Side-chain edits to a minibinder against a DUF4325 domain-containing protein

The target is a DUF4325 domain-containing protein from Pseudomonadota.

Target sequence: MVEIVIDIAKDFSRAPAGRFVSDGPNSGERFREQFLLPALHNNQRMAINLDGTRGLGSSFLEEAFGGLNRAGFSRDILLKSLKLISRDSSLVSEIQSYWQ

Starting minibinder: GLLSEKEFREKVKELVEEFVKRLEEKGYEIKQLEVNINEANGDDPARAVIYIKASNPEKEKIYLLVLVNSEEEEYEEVAKELLSLVD

The two are predicted to dock like this:
């Protein structure tokens, strides 16, 4: 099984912002739909580099990552499938706090 | 060795063509295909992120393929595994 490596800043946007696609093209909903859900539905493990953007707001993070829980993926599955990489451990803790 | 930028783009095109061919052989129609290749920058190698949406009358498949320019042997190993997602 190949691990997919995604760099938010390089592969998605250096300026992620907003919750829904109605907020803009770099929203949490769009990241979830185009990057996260395809990998999860295909049982691919993903490593996600969270560093290098101008910032990751809580709306973006909750919609992108908390939205995975709402899409039916349990905390246990998400912890096994998604490896979060950041120099800021509090960012990783925040994202994982959205999973139940 | 590490592939040149031109060689990497060419191999990515070949992979996408084969991936699409396999989907079509299984009866899928390609509904969306996005290929984004980011050039190498400093110590960061070139990367390709490919989004494919395909469907038949009964179901829809969405694929995210990520390729990083690497040693040719490593590239071929990853490409083979990605193609197996269709199988």

All structures and binding effects here are model predictions, so experiments might show something different.

Step 1. Problem: What does L82→Y, in the binder's second helix, do to the starting design? Solution: The variant scores far above the start and becomes the best design so far. Leucine only grazes the target's Q44, whereas tyrosine rests against I4 on a target strand. The longer aromatic side chain probably reaches a nonpolar surface that leucine leaves uncovered.

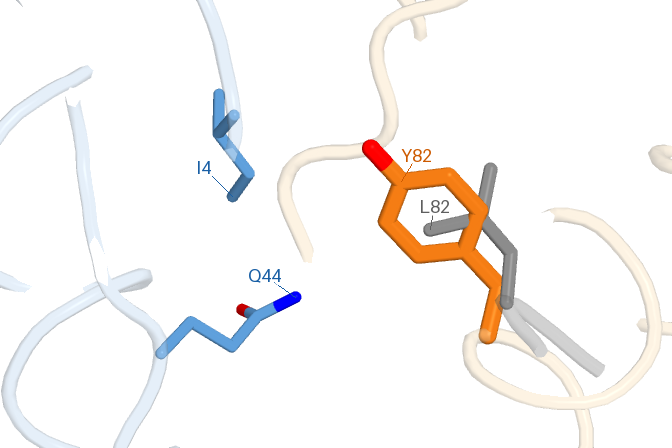
L82→Y near target I4 and Q44, with the old side chain in gray, the new one in orange and target residues in blue. The close-ups each come from a single predicted structure, whose polar contacts are dashed; the discussion ignores those that don't recur across predictions.

Step 2. Problem: How does Y82→I fare at the same position? Solution: It scores below the best design so far, so tyrosine stays. Isoleucine loses the contact with target I4, and the binder's V78 also comes away from target V2. Like leucine, it seems too short, which suggests that hydrophobicity without reach is not enough here.

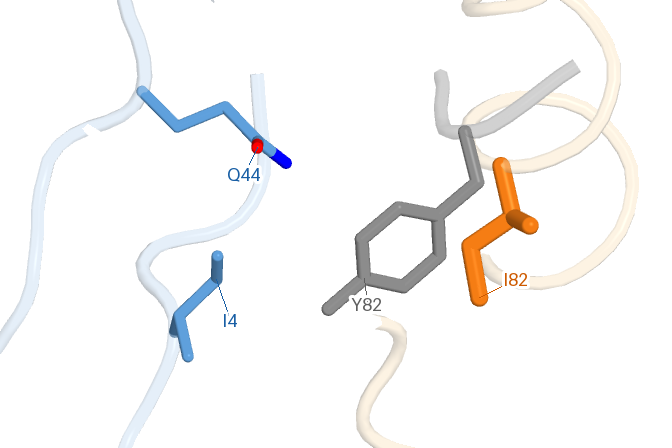
Y82→I beside the target's I4 and Q44.

Step 3. Problem: What comes of N41→E/V78→Q, in a binder loop and the second helix? Solution: This variant is expected to be a stronger binder, and both edits carry forward. Where asparagine had no steady partner, glutamate forms a salt bridge with target R14. Glutamine gives up valine's contact with target V2, while binder R47 settles against target K10. The new charge pair is a plausible source of the gain, but neither edit is tested alone.

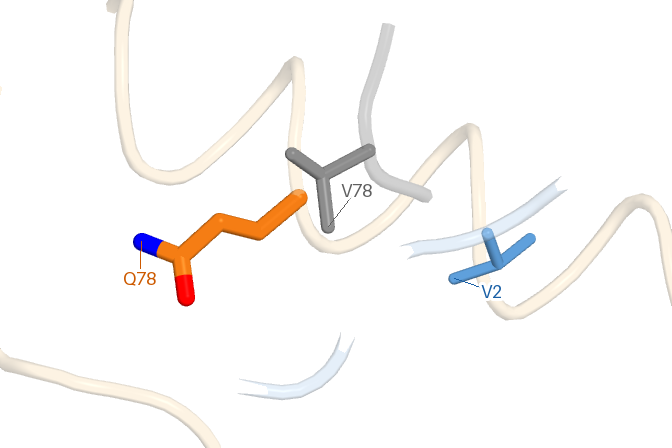
V78→Q, shown with target V2.

Step 4. Problem: How does L85→H, near the end of the second helix, compare? Solution: It scores far below the best design so far and is dropped. Leucine lies against target Q44, which histidine hardly reaches. Binder R47, Y63 and Y82 also lose their packing against target K10, N42 and I4, respectively. The more polar ring may seat this end of the helix poorly, with effects that spread across the interface.

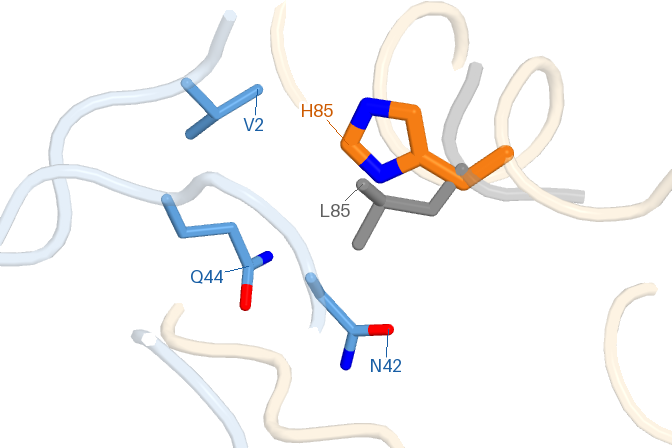
L85→H among target residues V2, N42 and Q44.

Step 5. Problem: What about a smaller side chain there, with L85→S? Solution: A much weaker binder is expected, and leucine remains. Serine makes no lasting contact with the target. Although binder V66 picks up target I6, the binder's Y63 and Y82 again leave target N42 and I4. Together with the histidine result, this suggests that position 85 needs nonpolar bulk to support the packing around it.

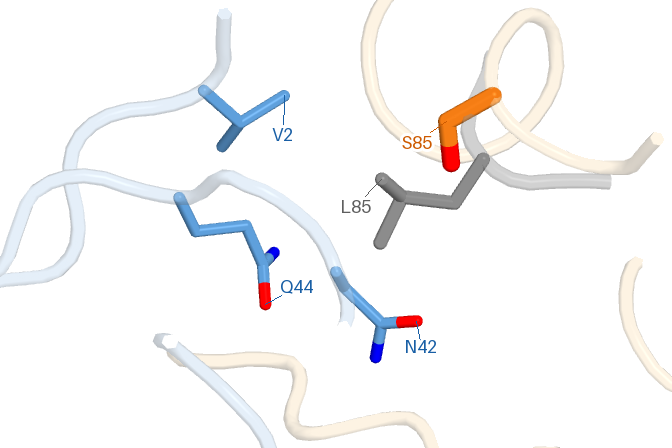
L85→S with the target's V2, N42 and Q44.

Step 6. Problem: What happens with L64→F, in the binder's third strand? Solution: The variant scores far below the best design so far and is set aside. Leucine sits against F35 on a target helix, but with phenylalanine the binder can no longer be placed reliably. There are thus no new contacts to interpret, though a rigid ring may simply be too large for the space.

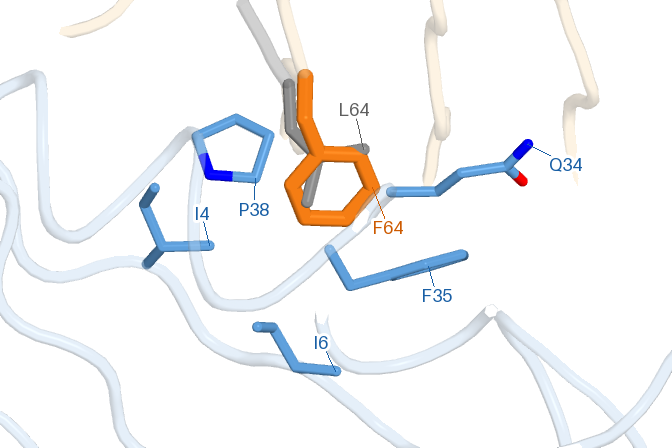
L64→F with target I4, I6, Q34, F35 and P38.

Step 7. Problem: How does the design respond to D44→H/E81→H, which replaces acids in a loop and the second helix? Solution: It is expected to bind much more weakly, so both acids stay. Aspartate 44 forms a salt bridge with target K10, which the mostly neutral histidine only brushes. Position 81 touches target V2 either way. Binder N38 gains a hydrogen bond to target D11, but binder I62 and Y63 lose their contacts with target N42, and binder R47 leaves target K10. The missing salt bridge is a likely contributor, although the two edits cannot be separated.

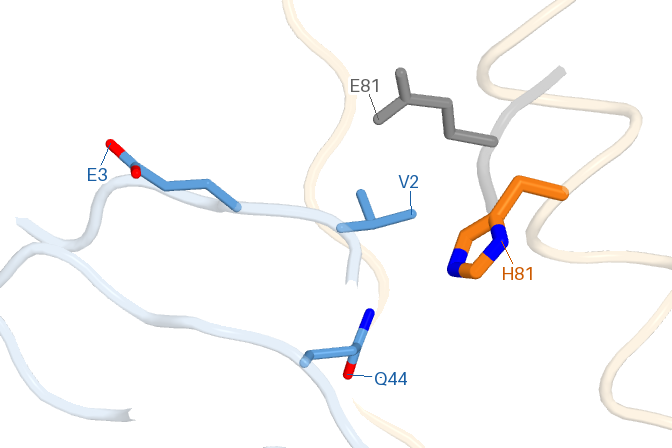
E81→H next to target V2, E3 and Q44.

Step 8. Problem: What is the effect of N38→D, in the first strand? Solution: This edit scores far below the best design so far and is not kept. Asparagine hydrogen-bonds to the backbone of target K10. Aspartate has nearly the same shape, but lacks the amide donor and puts a negative charge close to the target's D11. Repulsion probably unsettles the area, as binder D44 and R47 both lose their packing on target K10. Farther away, binder Y63 parts from target N42.

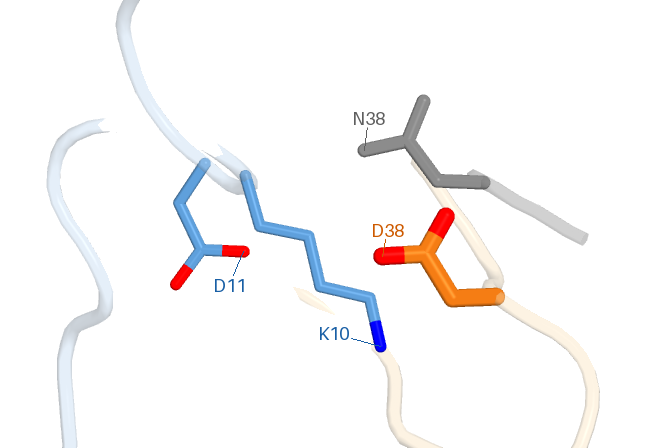
N38→D alongside the target's K10 and D11.

Step 9. Problem: Where does V49→I, in the second strand, leave the design? Solution: It scores below the best design so far, and valine is retained. Both side chains lie against target D11 and F35. Elsewhere, binder V66 gains target I6 while binder R47 loses target K10. These contacts do not clearly explain the drop, though the extra carbon may crowd an already filled spot.

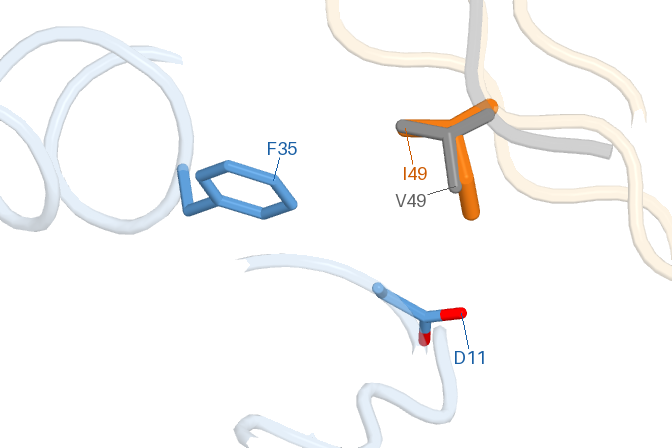
V49→I with target D11 and F35.

Step 10. Problem: What follows from the charge reversal K61→E, in the third strand? Solution: The variant is expected to be a far weaker binder, so lysine stays. Lysine only skims target N42 and glutamate has no steady partner, yet the whole binder shifts. Binder I62 loses target P38 and N42, while binder R47 gives up its hydrogen bond to the backbone of target V5 and sits near the like charge of target K10. New contacts from binder E34 and Y63 to target Q34 and P38 apparently do not compensate. The edited residue's own contacts leave so large an effect unexplained.

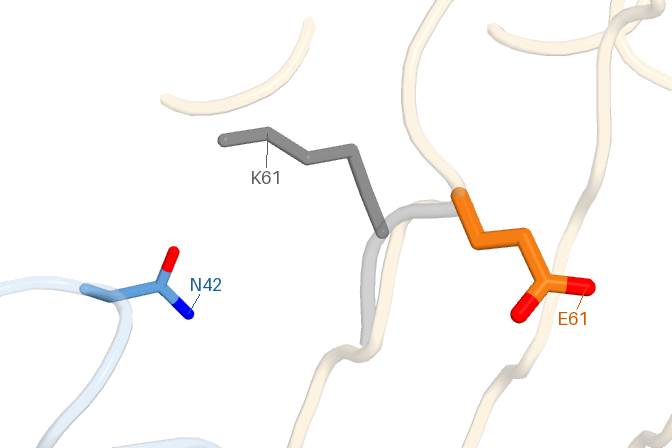
K61→E near the target's N42.

Step 11. Problem: How does V66→I, also in the third strand, turn out? Solution: It scores above the best design so far and takes its place. Valine touches target I4, while isoleucine also reaches target I6, D11 and F35. Binder L64 now meets target I4 as well, although binder R47 loses its hydrogen bond to the backbone of target V5. The added carbon seems to fill spare room in a largely hydrophobic patch, while keeping the branched shape that suits a strand.

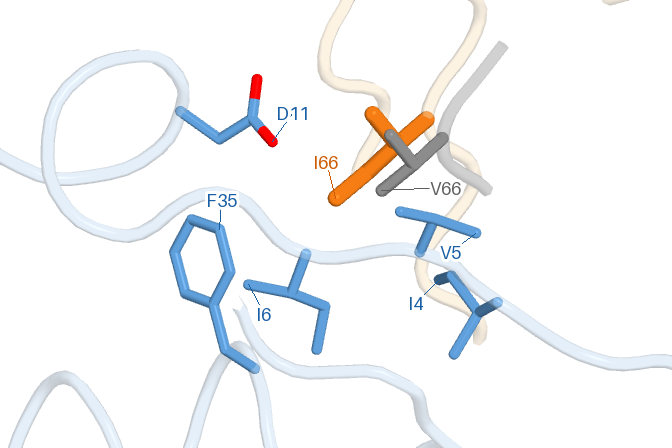
V66→I among target I4, V5, I6, D11 and F35.

Step 12. Problem: What does I62→P do in that same strand? Solution: Much weaker binding is expected, and the edit is discarded. Isoleucine rests on target P38, and its backbone hydrogen-bonds to target N42. Proline does neither. The binder shifts, its L64 leaving target I4 and F35 while its Y63 and L65 move onto target P38 and F35. Proline has no backbone NH and fits strands poorly, so it probably distorts this part of the binding surface.

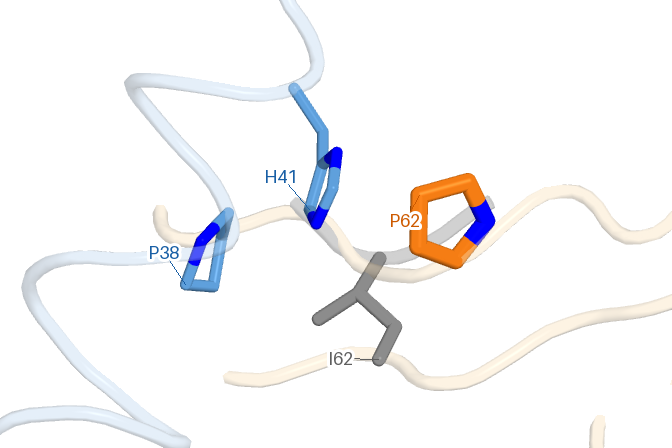
I62→P with the target's P38 and H41.

Step 13. Problem: How does D44→W/L64→R, in a loop and the third strand, compare? Solution: The pair scores far below the best design so far, and neither edit is kept. Beforehand, D44 pairs with target K10 and L64 covers target I4 and F35. Afterwards, no dependable bound arrangement emerges. Removing a salt bridge or pushing a charge into a hydrophobic patch could each be responsible.

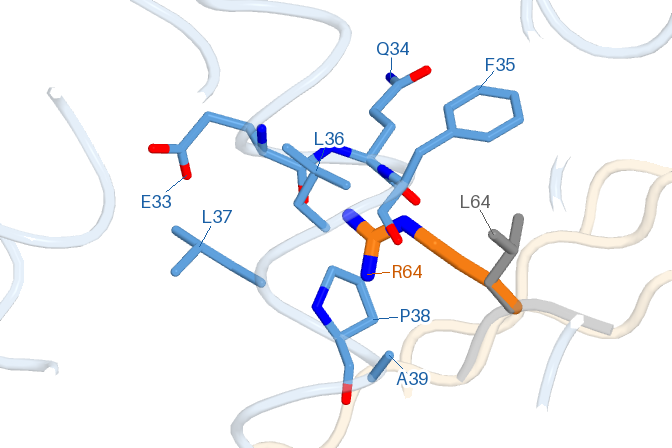
L64→R, laid onto the earlier design's pose, with target residues E33 through A39.

Step 14. Problem: What results from E41→D/L85→F, which shortens a loop acid and enlarges a helix side chain? Solution: A far weaker binder is expected, so E41 and L85 remain. Aspartate lacks glutamate's salt bridge to target R14, presumably because it falls short. Phenylalanine keeps target Q44 but trades target V2 for N42. Binder K61 loses a hydrogen bond to that same N42, while binder R47 regains its bond to target V5. Either edit, or both, could account for the decline.

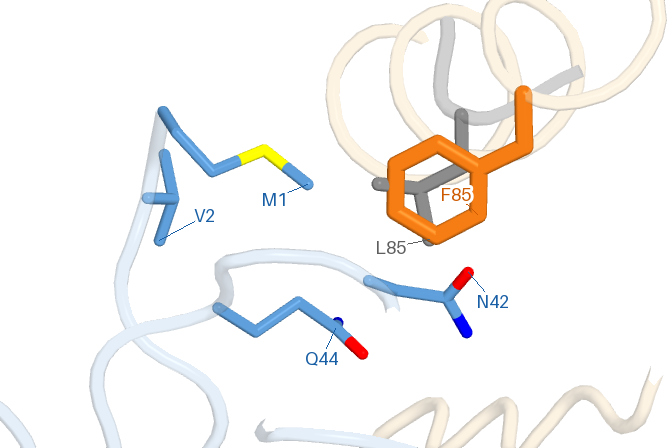
L85→F beside target M1, V2, N42 and Q44.

Step 15. Problem: How does R47→I fare in the second strand? Solution: It scores far below the best design so far, and arginine stays. Arginine lies along target K10 and forms a salt bridge with target D11. With isoleucine, the binder's position becomes uncertain. Although isoleucine suits a strand, it offers neither the length nor the positive charge that this site appears to need.

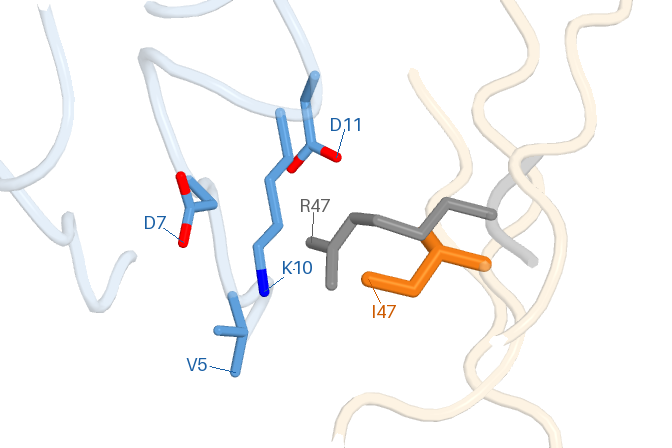
R47→I with target V5, D7, K10 and D11.

Step 16. Problem: What happens when the second helix carries Y82→F/L85→R? Solution: This variant is expected to be a much weaker binder and is not carried forward. Tyrosine contacts target V2 and I4, but phenylalanine holds neither. Leucine sits against target V2 and Q44, whereas arginine only grazes target N42 and Q44. Binder K61, I62 and Y63 all lose their contacts with target N42. Edits at position 85 alone also pull Y82 off target I4, so the loss cannot be pinned on the missing hydroxyl.

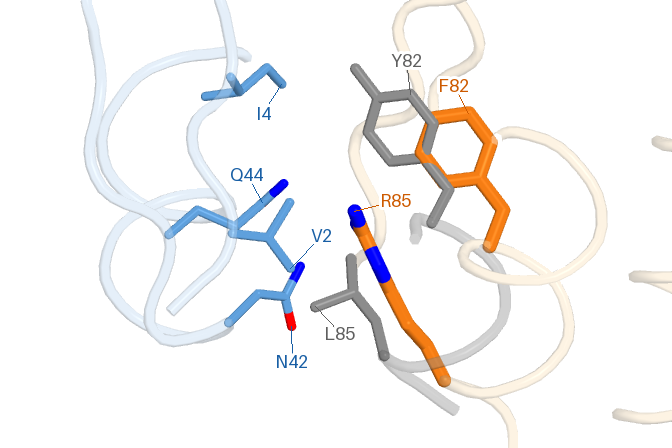
Y82→F/L85→R near the target's V2, I4, N42 and Q44.

Step 17. Problem: What does an aromatic side chain do in the second strand, with R47→Y? Solution: The variant scores far below the best design so far, which stays unchanged. Arginine's contacts with target K10 and D11 give way to a complex that cannot be modelled with confidence. Tyrosine is large and can hydrogen-bond, but like isoleucine it is uncharged, which points to the salt bridge as an anchor.

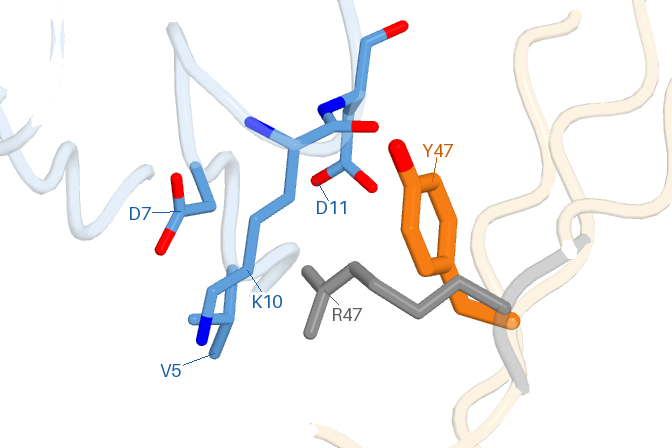
R47→Y, overlaid on the earlier design's pose, with target V5, D7, K10 and D11.

Step 18. Problem: What comes of L64→M/E81→Y, in the third strand and second helix? Solution: Weaker binding is expected, and neither edit is adopted. Methionine keeps target F35 but exchanges target I4 for I6. Tyrosine keeps target V2 and adds a hydrogen bond to target Q44, and binder R47 bonds to target V5 again. Against this, binder K61, I66 and L85 lose target N42, I4 and V2, respectively. Looser packing may outweigh the new hydrogen bonds, though each edit's share is unknown.

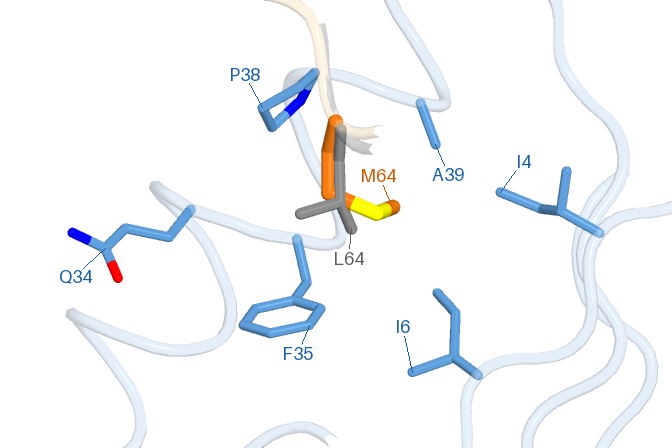
L64→M among target I4, I6, Q34, F35, P38 and A39.

The best design overall is the one from step 11, carrying N41→E/V66→I/V78→Q/L82→Y. It scores far above the start, and its interface is predicted with confidence.

Final sequence: GLLSEKEFREKVKELVEEFVKRLEEKGYEIKQLEVNINEAEGDDPARAVIYIKASNPEKEKIYLLILVNSEEEEYEEQAKEYLSLVD

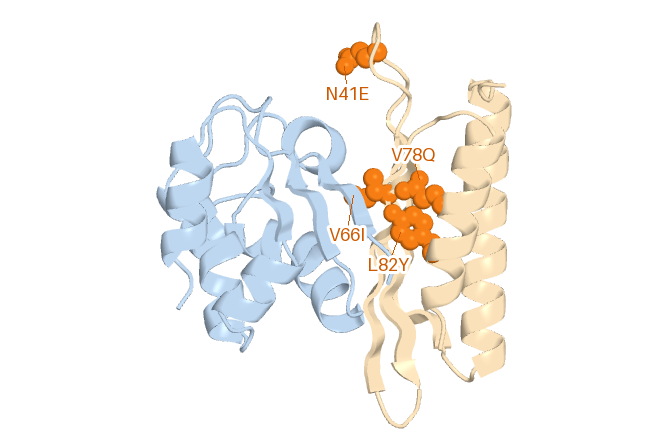
The whole final complex, with the target in pale blue, the binder in pale orange and side chains that differ from the start as orange spheres.

The predictions favor a closely fitted hydrophobic center over the target's I4, I6 and F35. On the binder, that means valine at 49, leucine at 64 and isoleucine at 66, with added bulk helping at 66 but hurting at the other two. Beside it, they favor tyrosine at 82 and leucine at 85 to cover target V2, I4 and Q44, and lysine at 61 and isoleucine at 62 to hold the strand against target P38 and N42.

Around that center, the predictions favor matched polar partners: binder R47 with target D11, binder D44 with target K10, binder E41 with target R14, and binder N38 with the backbone of target K10. The support for D44 and E41 comes only from paired edits. On the binder, they argue against an acid at 38 or 61, proline at 62, phenylalanine at 64, a short aliphatic side chain at 82, a polar one at 85, and loss of the positive charge at 47.